# Mutating a nanobody against a bacterial cupin

The surface this nanobody covers is mostly loops, edged by a few strand residues, and presents two prolines, several glycines and scattered charges. It belongs to a bacterial quercetin dioxygenase-like cupin family protein.

Target sequence: MPDVATALANVPDHEIEQTSWGRLVWMVSGRLGNSTTMTVGRCYIEPGQHNPRHYHPNCDEVLHVLRGTIEHSFDDDSVRMSAGDTISIPQGVFHNARNVGPDTAVFVISFSSADRQVVGED

Starting nanobody (VHH): EVQLVESGGGLVQAGESLRLSCAASGSTIDAGNHGWYRQPPGKQREGVAAIGAGGKALYAESVKGRFAISKANAKNTVYLQMNSLRPEDTAVYYCKVFASYKEYWGQGTQVTVSS

All structures and binding effects here are computed, and would need experiments to confirm them. Numbering runs sequentially along each chain, without an antibody scheme.

In the starting model, binder A50 and L58 in CDR2 rest on target P47 and P102. In CDR3, K96 forms a salt bridge with target E46, while F98 and Y101 cover the target stretch from Q18 to G22. Framework residues Y37, R45 and G47 hydrogen-bond to target T104, R67 and D103, respectively. Each variant is built on the best design so far, called the parent.

## T28V, A53P and Y101A

This variant's affinity is estimated to be close to the parent's, so the starting design stays. Binder Y101 lies against target Q18, T19 and S20, whereas alanine only grazes the first two. Binder positions 28 and 53 make no lasting contact before or after. The tyrosine ring seems dispensable, unless the other mutations compensate.

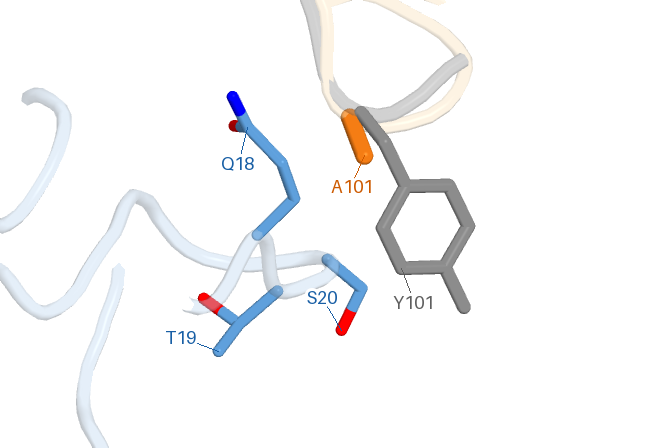
Y101A beside target Q18, T19 and S20, with the old side chain gray, the new one orange and target residues blue. Each close-up shows one of several predicted models, with close polar atoms joined by dashes; a bond that most other predictions lack is treated as absent in the text.

## Y101E

Were the binder to take on Y101E, the predicted result would be better binding. Glutamate keeps the contacts with target Q18 and T19 and gives up S20. A flexible, charged side chain may suit this polar edge, but those contacts alone don't explain the gain. Y101E is carried forward.

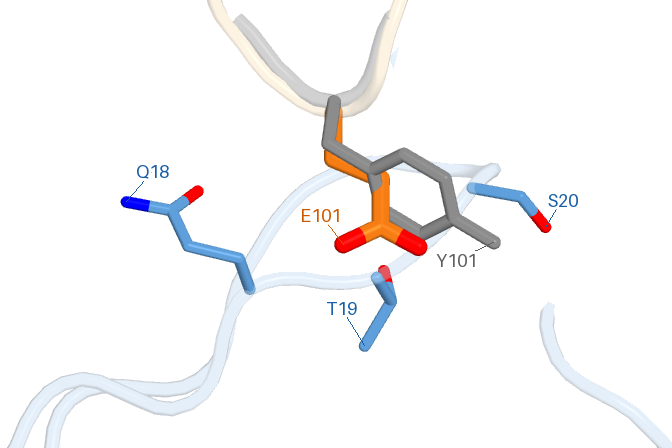
Y101E next to target Q18, T19 and S20.

## N33V, L58Y and F98Y

Modelled binding under these mutations is severely impaired. In the parent, N33 brushes target P47 and Q49, L58 covers target P47 and V100 through P102, and F98 sits against target S20, W21, G22 and E46. The variant cannot be placed reliably. Either tyrosine could crowd a close fit, but the three effects can't be separated.

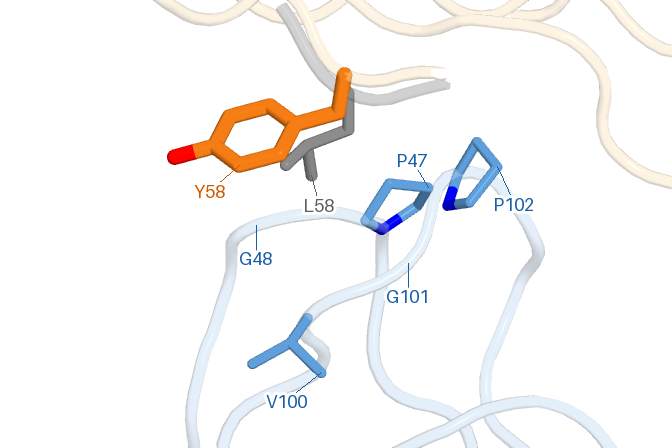
L58Y, overlaid on the parent's pose, with target P47, G48, V100, G101 and P102.

## A50I

Per the model, binding after A50I moves sharply downward. The methyl group of binder A50 nestles against target P47 and P102, and with isoleucine no dependable complex emerges. Proline rings make good nonpolar partners, but there is probably too little room here for a branched side chain.

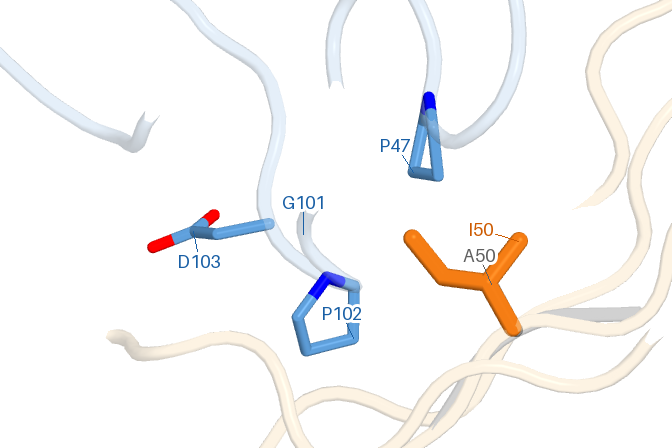
A50I, overlaid on the parent's pose, with target P47, G101, P102 and D103.

## A50Y and F98H

The computed interface with A50Y and F98H is likely far worse than the parent's. Tyrosine puts a large ring where alanine meets the target prolines, and histidine puts a more polar ring where phenylalanine meets target S20 through G22 and E46. Either could be responsible, and there is no trustworthy pose to inspect.

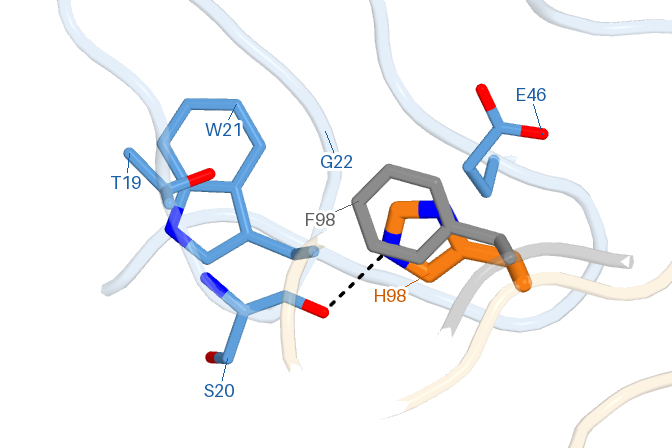
F98H near target T19, S20, W21, G22 and E46.

## F98V

Incorporating F98V is expected to reduce affinity greatly. This single mutation is enough to leave the binding mode unresolved. Phenylalanine offers a broad, flat face to the target loop around W21 and G22, and valine presumably lacks the reach and shape to replace it.

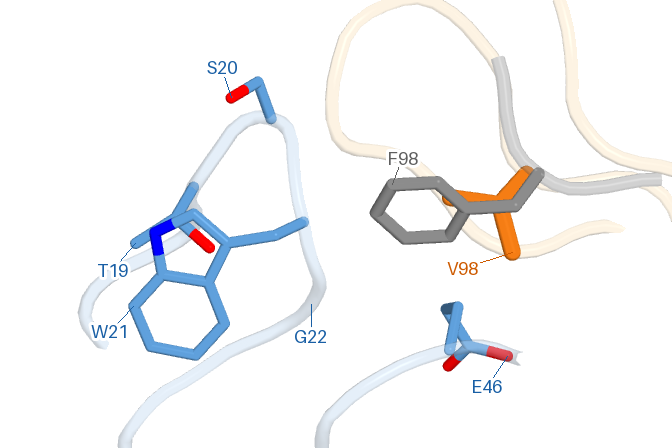
F98V near target T19, S20, W21, G22 and E46.

## E103S

The E103S variant's affinity is estimated to be lower than the parent's. In this parent, binder E103 forms a salt bridge with target R23 while sitting near the like charge of target E46. Serine keeps only a glancing contact with E46. Losing the salt bridge apparently costs more than relieving the repulsion returns.

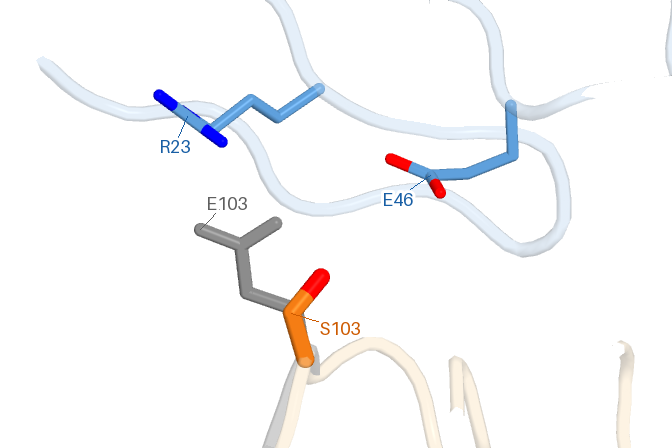
E103S with target R23 and E46.

## L58N, F98H and E103D

Were the binder to adopt these three, the predicted result would be a heavy loss of binding. No reliable pose is found. Binder positions 58 and 98 both become more polar where they provide packing, and a shorter acid at 103 might not reach target R23. Any of these could contribute.

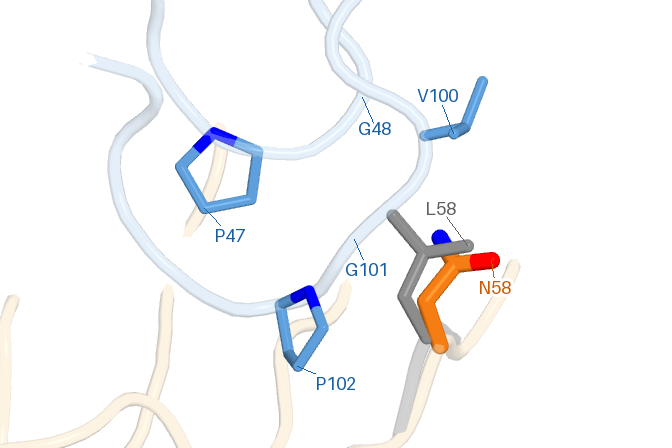
L58N, overlaid on the parent's pose, with target P47, G48, V100, G101 and P102.

## N33I, A99V and S100D

Predicted binding under this set is improved. Where binder N33 only skims target P47 and Q49, isoleucine settles against both, plausibly burying more of the proline ring. Binder positions 99 and 100 have no persistent target contact in either form. I33 is the visible change, though its effect is not isolated. All three join the parent.

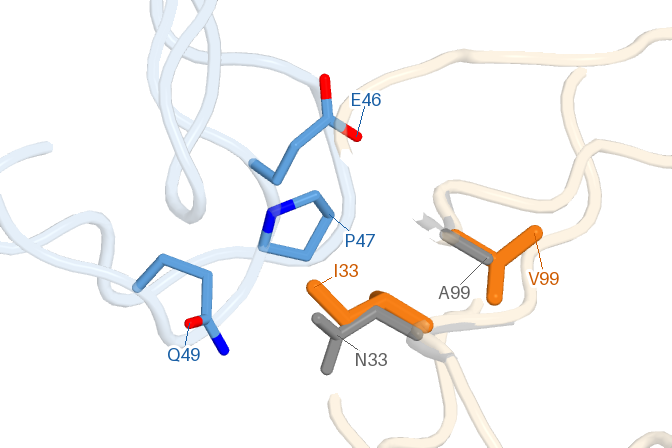
N33I and A99V with target E46, P47 and Q49.

## F98Y and E101S

Per the model, binding after F98Y and E101S drops steeply, and the complex becomes uncertain. In the parent, E101 contacts just target T19, while F98 spans target S20 through G22 and E46. The added hydroxyl may not fit there, which would agree with the earlier variant containing F98Y, but neither tests it alone.

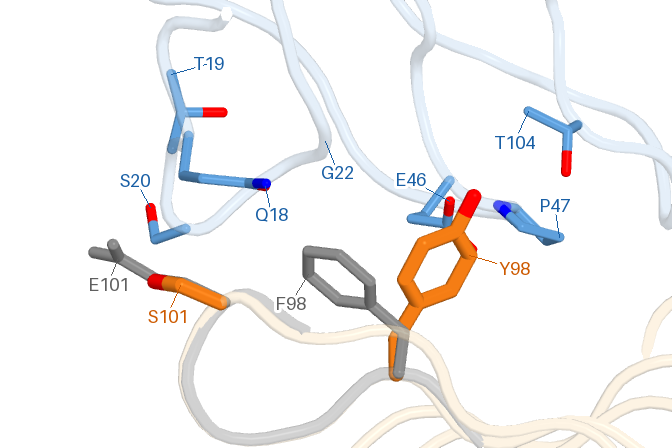
F98Y and E101S, overlaid on the parent's pose, with target Q18, T19, S20, G22, E46, P47 and T104.

## A50I, L58Y and F98T

This combination's modelled interface is likely much worse than the parent's. It alters both CDR2 contacts with the target prolines and removes the ring lying against target W21, leaving no credible pose. A50I is already damaging alone, so this says little about the other two.

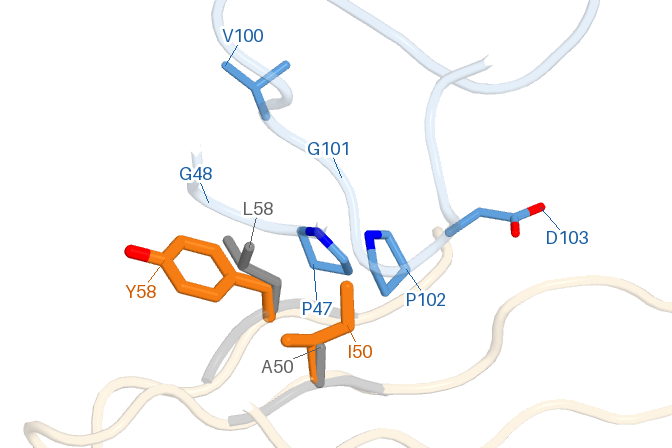
L58Y and A50I, overlaid on the parent's pose, with target P47, G48 and V100 through D103.

## H34V and G52T

Incorporating H34V and G52T is predicted to boost affinity. Binder G52 has no stable target contact, whereas threonine lightly touches target P47, G48 and Q49. Binder position 34 makes none with either residue. Threonine may extend the interface rim, or valine may help shape CDR1, but such light contacts don't settle it. Both are carried forward.

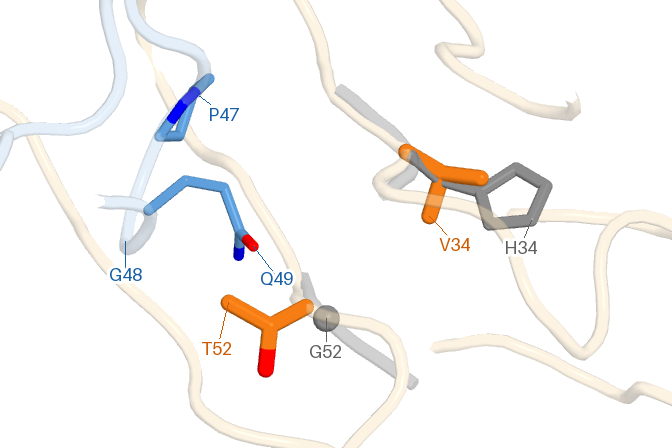
G52T and H34V with target P47, G48 and Q49.

## Y59V and E101T

This variant's affinity is estimated to be about the parent's, and neither mutation is kept. Binder position 59 grazes target P102 as either tyrosine or valine. Threonine at binder 101 retains target T19 but lets go of Q18. Both positions look peripheral.

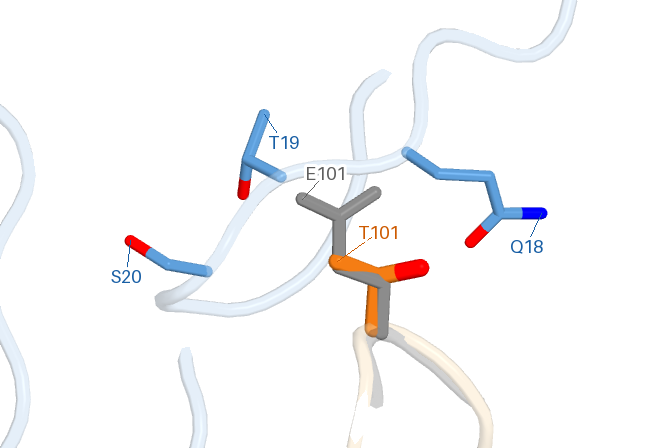
E101T beside target Q18, T19 and S20.

## K96S, F98A and E101D

With these mutations, the computed result is a large loss of binding. Serine cannot reproduce the salt bridge from binder K96 to target E46, and probably misses its hydrogen bond to target T104. Alanine removes the ring that also contacts E46, and aspartate shortens the side chain facing target Q18 and T19. No convincing pose remains, and the blame can't be divided.

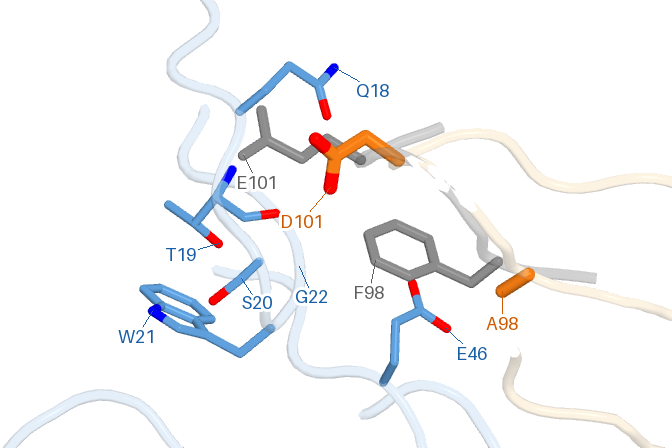
F98A and E101D with target Q18 through G22 and E46.

## I33L and K96N

Under I33L and K96N, modelled binding is badly impaired, with no well-defined complex. Leucine preserves the nonpolar character facing target P47 and Q49, whereas asparagine removes the charge paired with target E46. That makes K96N the stronger suspect, though leucine's different shape could matter too.

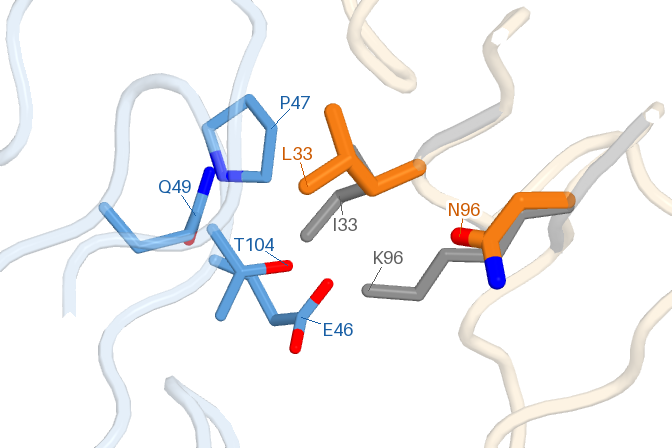
I33L and K96N, overlaid on the parent's pose, with target E46, P47, Q49 and T104.

## A50F

Per the model, binding after A50F falls far below the parent's. Phenylalanine still contacts target P47 and P102, but binder G47 loses its backbone hydrogen bond to target D103, and binder Y37 gains a bond to that residue. The ring seems to shift how the framework sits, consistent with the size limit suggested by A50I.

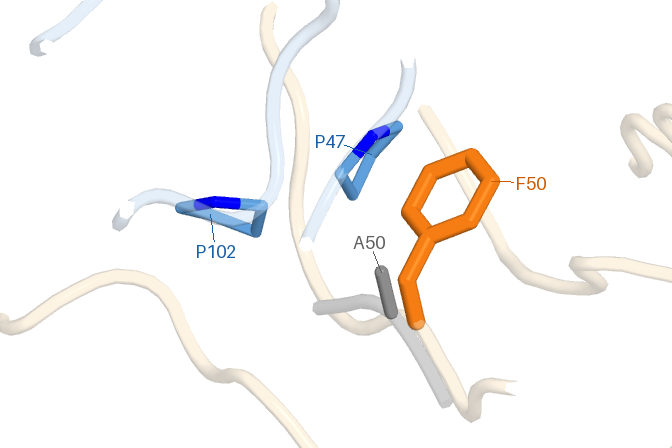
A50F with target P47 and P102.

## G54D, A57T and E101Y

The predicted interface here is likely on a par with the parent's, so the parent stands. Binder positions 54 and 57 make no sustained contact before or after. Restoring tyrosine at 101 adds target S20 to Q18 and T19 without a net benefit. Glutamate's earlier advantage may depend on the background, or be offset by the accompanying mutations.

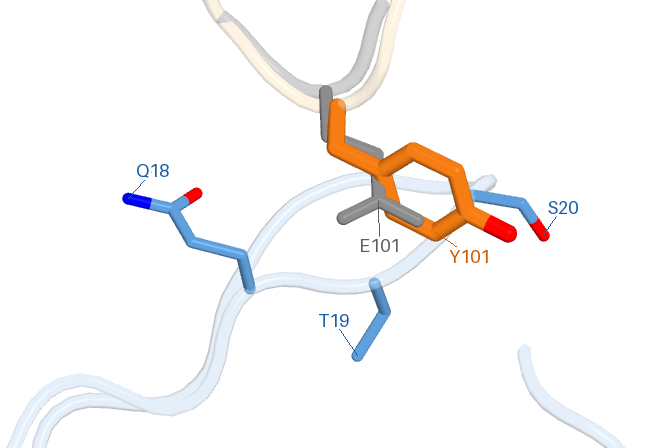
E101Y beside target Q18, T19 and S20.

## L58Y, D100N and E101A

Incorporating these three is expected to cut affinity sharply. Tyrosine at binder 58 keeps target G101 and P102 but trades P47 for G48 and V100. Binder Y37 loses a hydrogen bond to target T104 and gains one to D103. Binder position 100 still has no steady partner, and A101 only skims target Q18 and T19. Since alanine at 101 is tolerated in an earlier variant, displacement by Y58 is the likelier cause, though unproven.

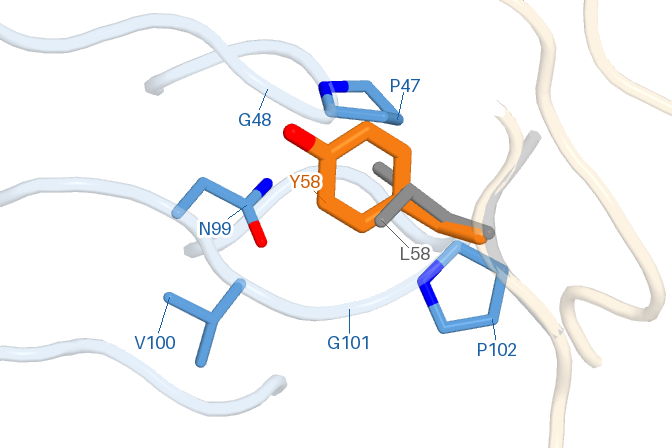
L58Y with target P47, G48 and N99 through P102.

## The resulting design

The best design is the parent established by H34V and G52T. It carries N33I, H34V, G52T, A99V, S100D and Y101E, has a confidently modelled interface, and is predicted to bind far better than the starting nanobody.

Final sequence: EVQLVESGGGLVQAGESLRLSCAASGSTIDAGIVGWYRQPPGKQREGVAAITAGGKALYAESVKGRFAISKANAKNTVYLQMNSLRPEDTAVYYCKVFVDEKEYWGQGTQVTVSS

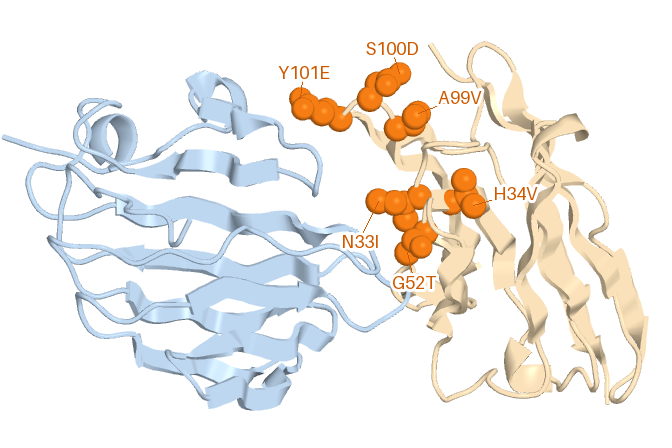
The final complex, with the target pale blue, the binder pale orange and side chains that differ from the start as orange spheres.

## What this target wants from a binder

The predictions favor closely sized nonpolar side chains around target P47 and P102: alanine at binder 50, leucine at 58 and, on evidence from a combined variant, isoleucine at 33. They also favor phenylalanine at binder 98 against target W21, G22 and E46, lysine at 96 paired with target E46, and glutamate at 103 paired with target R23. Framework Y37 and G47, never mutated here, supply hydrogen bonds to target T104 and D103.

On the binder, avoid bulk at 50, valine at 98 and serine at 103, each predicted to weaken binding as a single mutation. Every other replacement at 98, and every one at 58 or 96, also appears only in much poorer variants, though always with other mutations. The room to explore lies around the rim: binder 101 accepts several side chains, and the predicted gains all come from variants that leave the central contacts intact.